Engineer: The target is a thioredoxin domain-containing protein from Agaricomycetidae.

Target sequence: MPIRTLEKPNLSELVGVPEKYIIFYSSVVDGELWCPHCRNVENRVRDTFSGADAPALLVVYVGDRPSWKTPEAAYRKAPWSVTGVPTLIKLDSEGKEVARVTAEKILEEVDELIR

Starting nanobody, numbered sequentially: QVQLVESGGGLVQPGGSLRLSCAASGSSISDLDMGWYRQAPGKQRELVAHIDYDGDTNYADSVKGRFTISRDNAKNTVYLQMNSLKPEDTAVYYCNEGDYVIDGGNIVLVRPYYSWGQGTQVTVSS

Analyst: The structures and outcomes here come from a computational model, so they are plausible predictions that no measurement has confirmed.

Engineer: The first variant changes the binder by Tyr53Phe, Val101Pro, Arg111Lys and Tyr113Gly. In CDR2, Tyr53 rests against target Arg65. In CDR3, Val101 touches target Lys69, Thr70, Pro71 and Arg76, Arg111 meets target Thr83, and Tyr113 covers target His37 and Ala103. What happens?

Analyst: The combination is predicted to be very damaging, and the model cannot place the binder reliably. Glycine removes an aromatic contact and proline may distort CDR3, though no single change can be blamed.

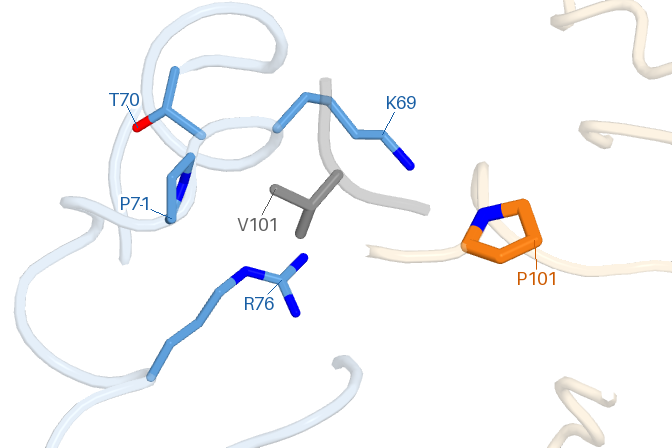
Val101Pro laid onto the template's pose near target Lys69, Thr70, Pro71 and Arg76, with the old side chain gray, the new one orange and target residues blue. These views use one predicted model apiece and draw its polar contacts as dashes; a bond that most other predictions lack is treated as absent in the text.

Engineer: With the starting design still the template, what about Leu32Glu, Ile102Tyr, Val110Tyr and Arg111Glu? Leu32 in CDR1 touches target Pro36, Ile102 shares a backbone hydrogen bond with target Lys69, Val110 has no steady partner, and Arg111 meets target Thr83.

Analyst: The modelled interaction gets weaker, so the template stays. No dependable pose emerges, but the glutamates may be poorly suited to lying against uncharged proline and threonine.

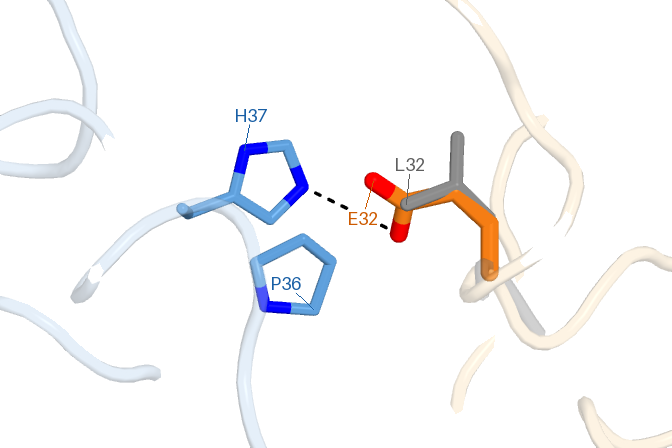
Leu32Glu beside target Pro36 and His37.

Engineer: Next are Asp31Ser and Tyr53Gln. Asp31 in CDR1 touches target Pro36, forms a salt bridge with target Arg39 and hydrogen-bonds through its backbone to target Arg65, which Tyr53 also contacts.

Analyst: This pair is predicted to improve binding greatly and becomes the template. Ser31 only grazes target Pro36, but Gln53 stays against target Arg65 and hydrogen-bonds to both it and the backbone of target Trp34. Binder Val110 also reaches target Thr83. A flexible polar side chain probably suits position 53 better than a ring, although the changes are not separated.

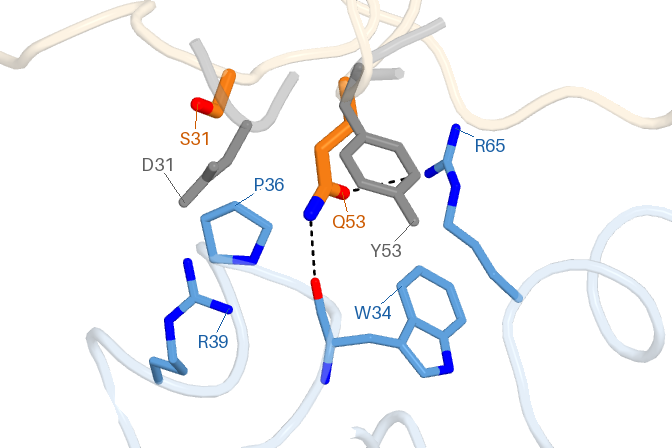
Asp31Ser and Tyr53Gln with target Trp34, Pro36, Arg39 and Arg65.

Engineer: How does Arg111Thr fare? In this template, the arginine just brushes target Thr83 and Thr102.

Analyst: It is predicted to be advantageous and is carried forward. Thr111 makes only light contact with target Thr83, while the backbone of binder Tyr100 gains a hydrogen bond to target Arg76. Shortening a long, little-used side chain may let CDR3 settle better.

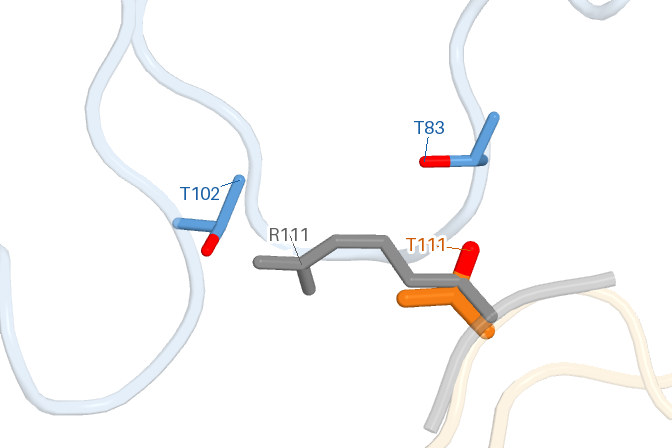
Arg111Thr near target Thr83 and Thr102.

Engineer: Now take Ser31Asp, Gln53Arg, Gly98Ala and Gly104Asp. Ser31 grazes target Pro36, Gln53 lies against and hydrogen-bonds to target Arg65, and neither CDR3 glycine has a steady contact.

Analyst: Together they are predicted to stabilize the complex, giving a new template. Asp31 regains its contact with target Pro36 and its salt bridge to target Arg39. Arg53 hydrogen-bonds to the backbone of target Trp34 and lies against target Arg65 despite their like charges. Binder Asp54 gains a salt bridge to that same arginine, perhaps offsetting the repulsion. Ala98 and Asp104 find no steady partners.

Elsewhere, binder Thr111 and Tyr114 settle against target Thr83 and His37, respectively. Binder Leu32 loosens from target Pro36, Tyr100 loses its bond to target Arg76, and Val101 leaves target Lys69. The credit cannot be divided among the four changes.

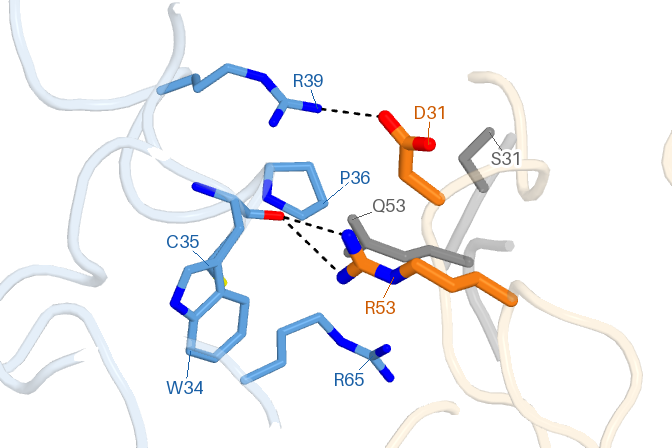
Gln53Arg and Ser31Asp with target Trp34, Cys35, Pro36, Arg39 and Arg65.

Engineer: What about Asp33Phe with Thr111Asp? Asp33 in CDR1 forms salt bridges with target Arg65 and Lys69, and Thr111 rests on target Thr83.

Analyst: They are predicted to impair binding severely and are dropped. The binder's placement becomes uncertain. Phenylalanine cannot balance two positive charges, which is a plausible cause, though the acid at 111 may contribute.

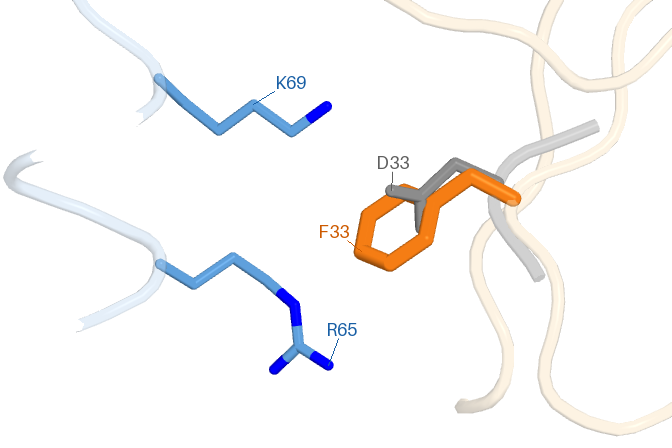
Asp33Phe beside target Arg65 and Lys69.

Engineer: And Arg53Tyr with Thr111Pro? Arg53 contacts the target's Trp34 backbone and Arg65, while Thr111 touches target Thr83.

Analyst: That variant is far inferior by the score. Tyr53 still touches target Arg65 but lacks the bond to target Trp34, and Pro111 has no lasting contact. Binder Asp54 loses its salt bridge, and binder Asp99 loses its bonds to target Trp68 and Arg76. New contacts from binder Asp31, Val101 and Tyr113 apparently cannot make up for the disrupted polar network.

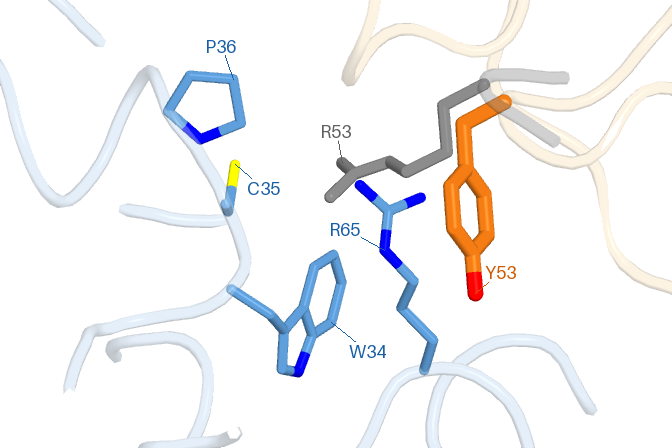
Arg53Tyr with target Trp34, Cys35, Pro36 and Arg65.

Engineer: Suppose Thr111Pro comes with Val110Thr instead. In the template, Val110 has no steady contact and Thr111 lies on target Thr83.

Analyst: This is predicted to destabilize the complex, though less severely. Thr110 touches target Thr83 and hydrogen-bonds to its backbone, while the Pro111 backbone bonds to target Thr83 and Gly84. Binder Val101, Pro112 and Tyr114 gain contacts too. However, binder Tyr113 loses target His37 and Val85, and binder Asp99 comes off target Thr83. The loop seems to trade away contacts worth more than those it gains.

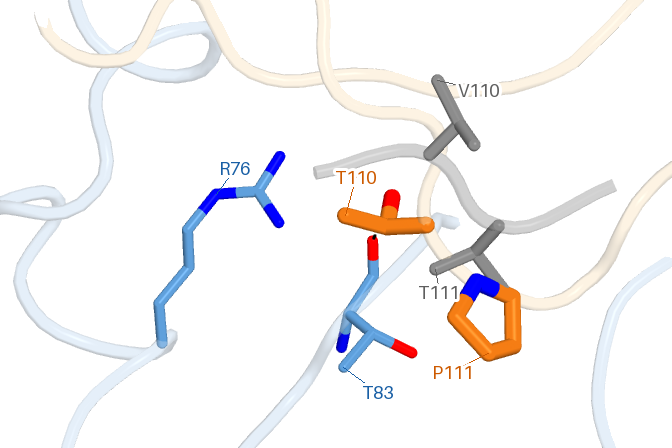
Thr111Pro and Val110Thr near target Arg76 and Thr83.

Engineer: What does Asp54Asn do alone? This CDR2 aspartate forms a salt bridge with target Arg65.

Analyst: The modelled interaction gets much weaker. Asn54 has no steady partner and binder Thr111 slips off target Thr83, although binder Leu32 gains contact with target Pro36 and binder Tyr100 bonds to target Arg65. Asparagine is nearly the same size but neutral, so the negative charge probably matters, especially with binder Arg53 next door.

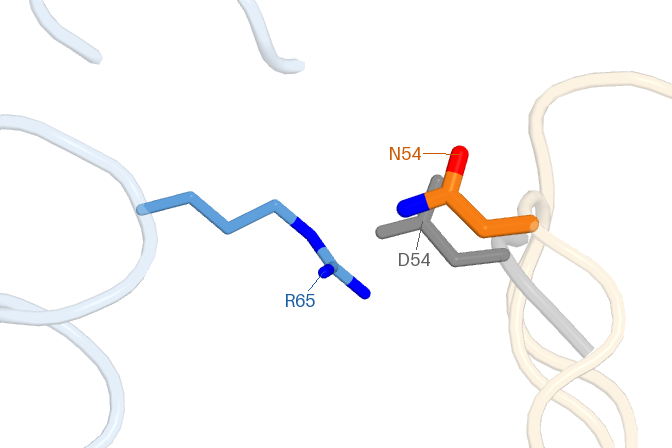
Asp54Asn beside target Arg65.

Engineer: The same template now takes Leu32Phe, Asp99Ser, Tyr100Arg and Val101Gly. Leu32 skims target Pro36 and His37. Asp99 hydrogen-bonds to target Trp68, pairs with target Arg76 and touches target Thr83 and Gly84. Tyr100 lies on target Lys69, and Val101 on target Thr70, Pro71 and Arg76.

Analyst: These changes are predicted to be highly damaging, leaving no trustworthy pose. Removing an acid and adding arginine probably suits this positive patch badly, and glycine gives up valine's nonpolar surface.

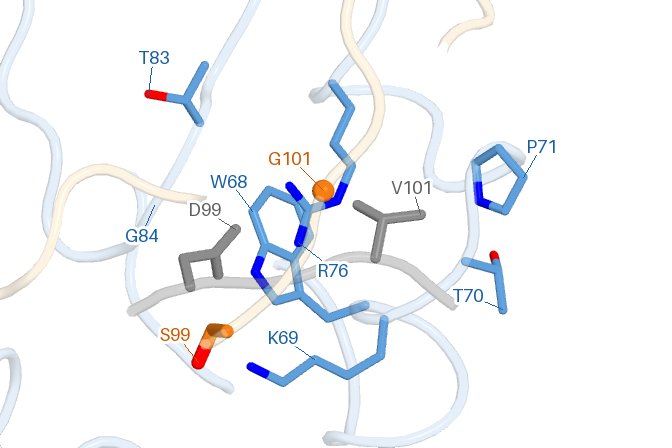
Asp99Ser and Val101Gly laid onto the template's pose, with target Trp68, Lys69, Thr70, Pro71, Arg76, Thr83 and Gly84.

Engineer: How about Asp33Ser, Arg53Tyr, Asp99His and Tyr114Asp? Asp33 pairs with target Arg65 and Lys69, and Asp99 with target Arg76. Arg53 contacts target Trp34 and Arg65, and Tyr114 touches target His37.

Analyst: By the score, this is far inferior to the template, and the binding geometry is unresolved. Losing both acids likely strips away important salt bridges, but the other changes could also hurt.

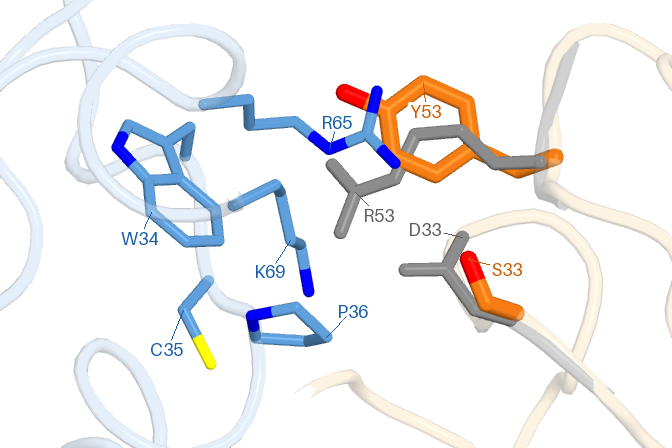
Arg53Tyr and Asp33Ser laid onto the template's pose, with target Trp34, Cys35, Pro36, Arg65 and Lys69.

Engineer: Consider Asp99Thr, Tyr100Val, Val101Ala and Tyr113Thr, all in CDR3. The first three positions contact the target around Lys69 and Arg76. Tyr113 touches target His37 and Ala103 and hydrogen-bonds to the backbone of target Val85.

Analyst: The set is predicted to destabilize the complex greatly, with no reliable arrangement to inspect. Presumably the smaller side chains at 100, 101 and 113 leave gaps, while Thr99 cannot replace the salt bridge.

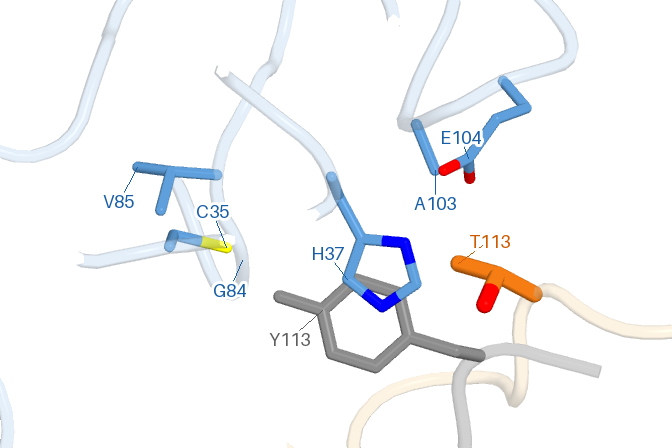
Tyr113Thr with target Cys35, His37, Gly84, Val85, Ala103 and Glu104.

Engineer: What about Val110Tyr by itself? The valine has no steady target contact.

Analyst: It is predicted to be tolerated, with essentially no difference, so the template keeps valine. Tyrosine finds no steady partner either, suggesting that this position has room to spare.

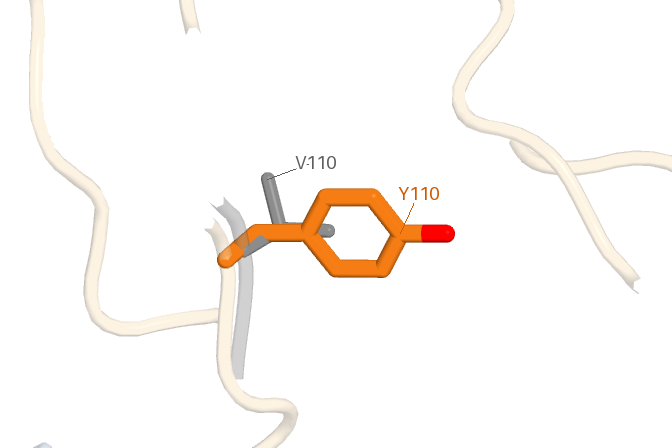
Val110Tyr, with no target residue close enough to be drawn.

Engineer: And Ile102Lys? The isoleucine's backbone hydrogen-bonds to the backbone of target Lys69.

Analyst: The modelled interaction is about as strong as before, and the template is unchanged. Lys102 keeps the same bond, probably because it uses main-chain atoms that both residues share.

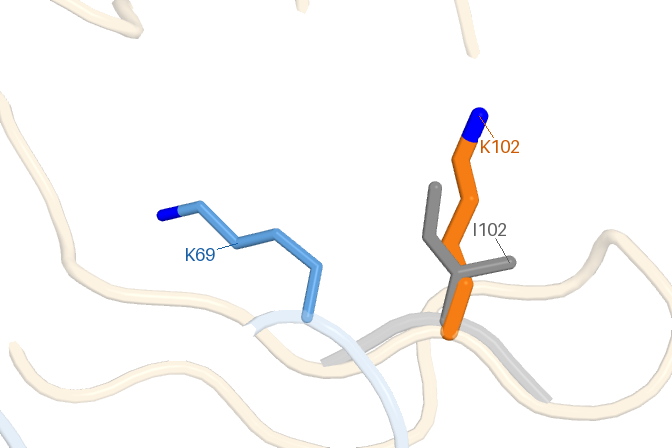
Ile102Lys beside target Lys69.

Engineer: Next are Asp33Asn and Glu97Arg. Asp33 bridges target Arg65 and Lys69, while Glu97 in CDR3 touches and hydrogen-bonds to target His37.

Analyst: This pair is predicted to impair binding sharply, and no convincing pose remains. Removing two negative charges and adding a positive one likely conflicts with this basic surface, though neither change is isolated.

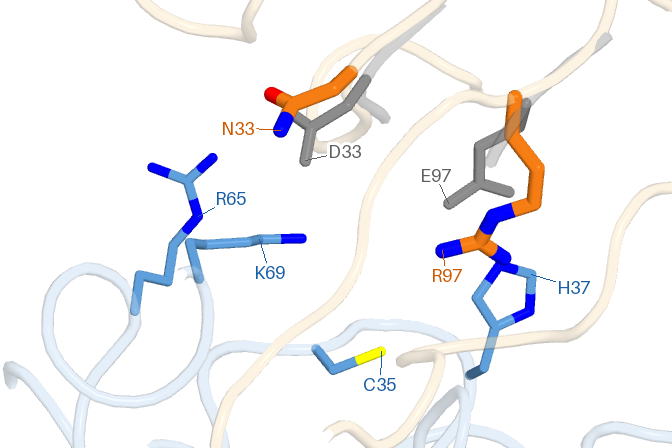
Asp33Asn and Glu97Arg laid onto the template's pose, with target Cys35, His37, Arg65 and Lys69.

Engineer: What happens with Asp99Trp and Tyr114Ser? Asp99 contacts target Trp68, Arg76, Thr83 and Gly84, and Tyr114 rests against target His37.

Analyst: They are predicted to be very damaging, and the model cannot settle on a placement. Bulky, neutral tryptophan may not fit the aspartate's polar site, while serine removes the ring that meets target His37.

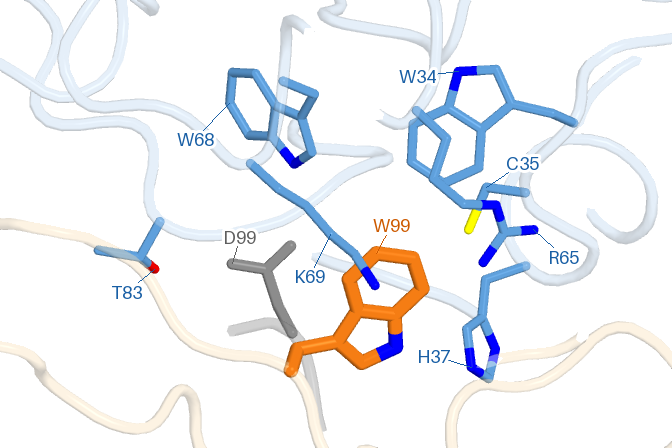
Asp99Trp with target Trp34, Cys35, His37, Arg65, Trp68, Lys69 and Thr83.

Engineer: Which design is best overall?

Analyst: The fifth variant, which is far superior to the start by the score and has a confidently predicted interface. It carries Tyr53Arg, Gly98Ala, Gly104Asp and Arg111Thr, with Asp31 restored.

Final sequence: QVQLVESGGGLVQPGGSLRLSCAASGSSISDLDMGWYRQAPGKQRELVAHIDRDGDTNYADSVKGRFTISRDNAKNTVYLQMNSLKPEDTAVYYCNEADYVIDDGNIVLVTPYYSWGQGTQVTVSS

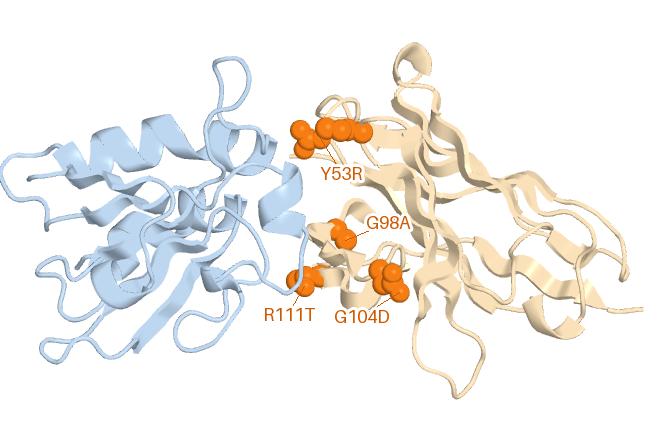
The whole final complex, with the target pale blue, the binder pale orange and side chains that differ from the start as orange spheres.

Engineer: So what does this target want from a binder?

Analyst: The predictions favor binder acids facing its positive residues: Asp33 at target Arg65 and Lys69, Asp54 at target Arg65, and Asp99 at target Arg76. Only Asp54 has support from an isolated change. Binder Glu97 hydrogen-bonds to target His37, and Asp31 pairs with target Arg39, although a favorable variant does without that bridge. At binder position 53, they favor a flexible hydrogen-bond donor, glutamine or arginine, that can reach the target's Trp34 backbone.

In CDR3, the favored design lays Tyr100 and Val101 along target Lys69 to Pro71, and Tyr113 and Tyr114 against target His37. Threonine is preferred to arginine at 111, while 102 accepts lysine and 110 accepts tyrosine without gain. The predictions disfavor variants that remove the acids at 33, 54, 97 or 99, shrink the contacting CDR3 side chains, or put proline or an acid at 111, with the caution that most of this evidence comes from combined changes.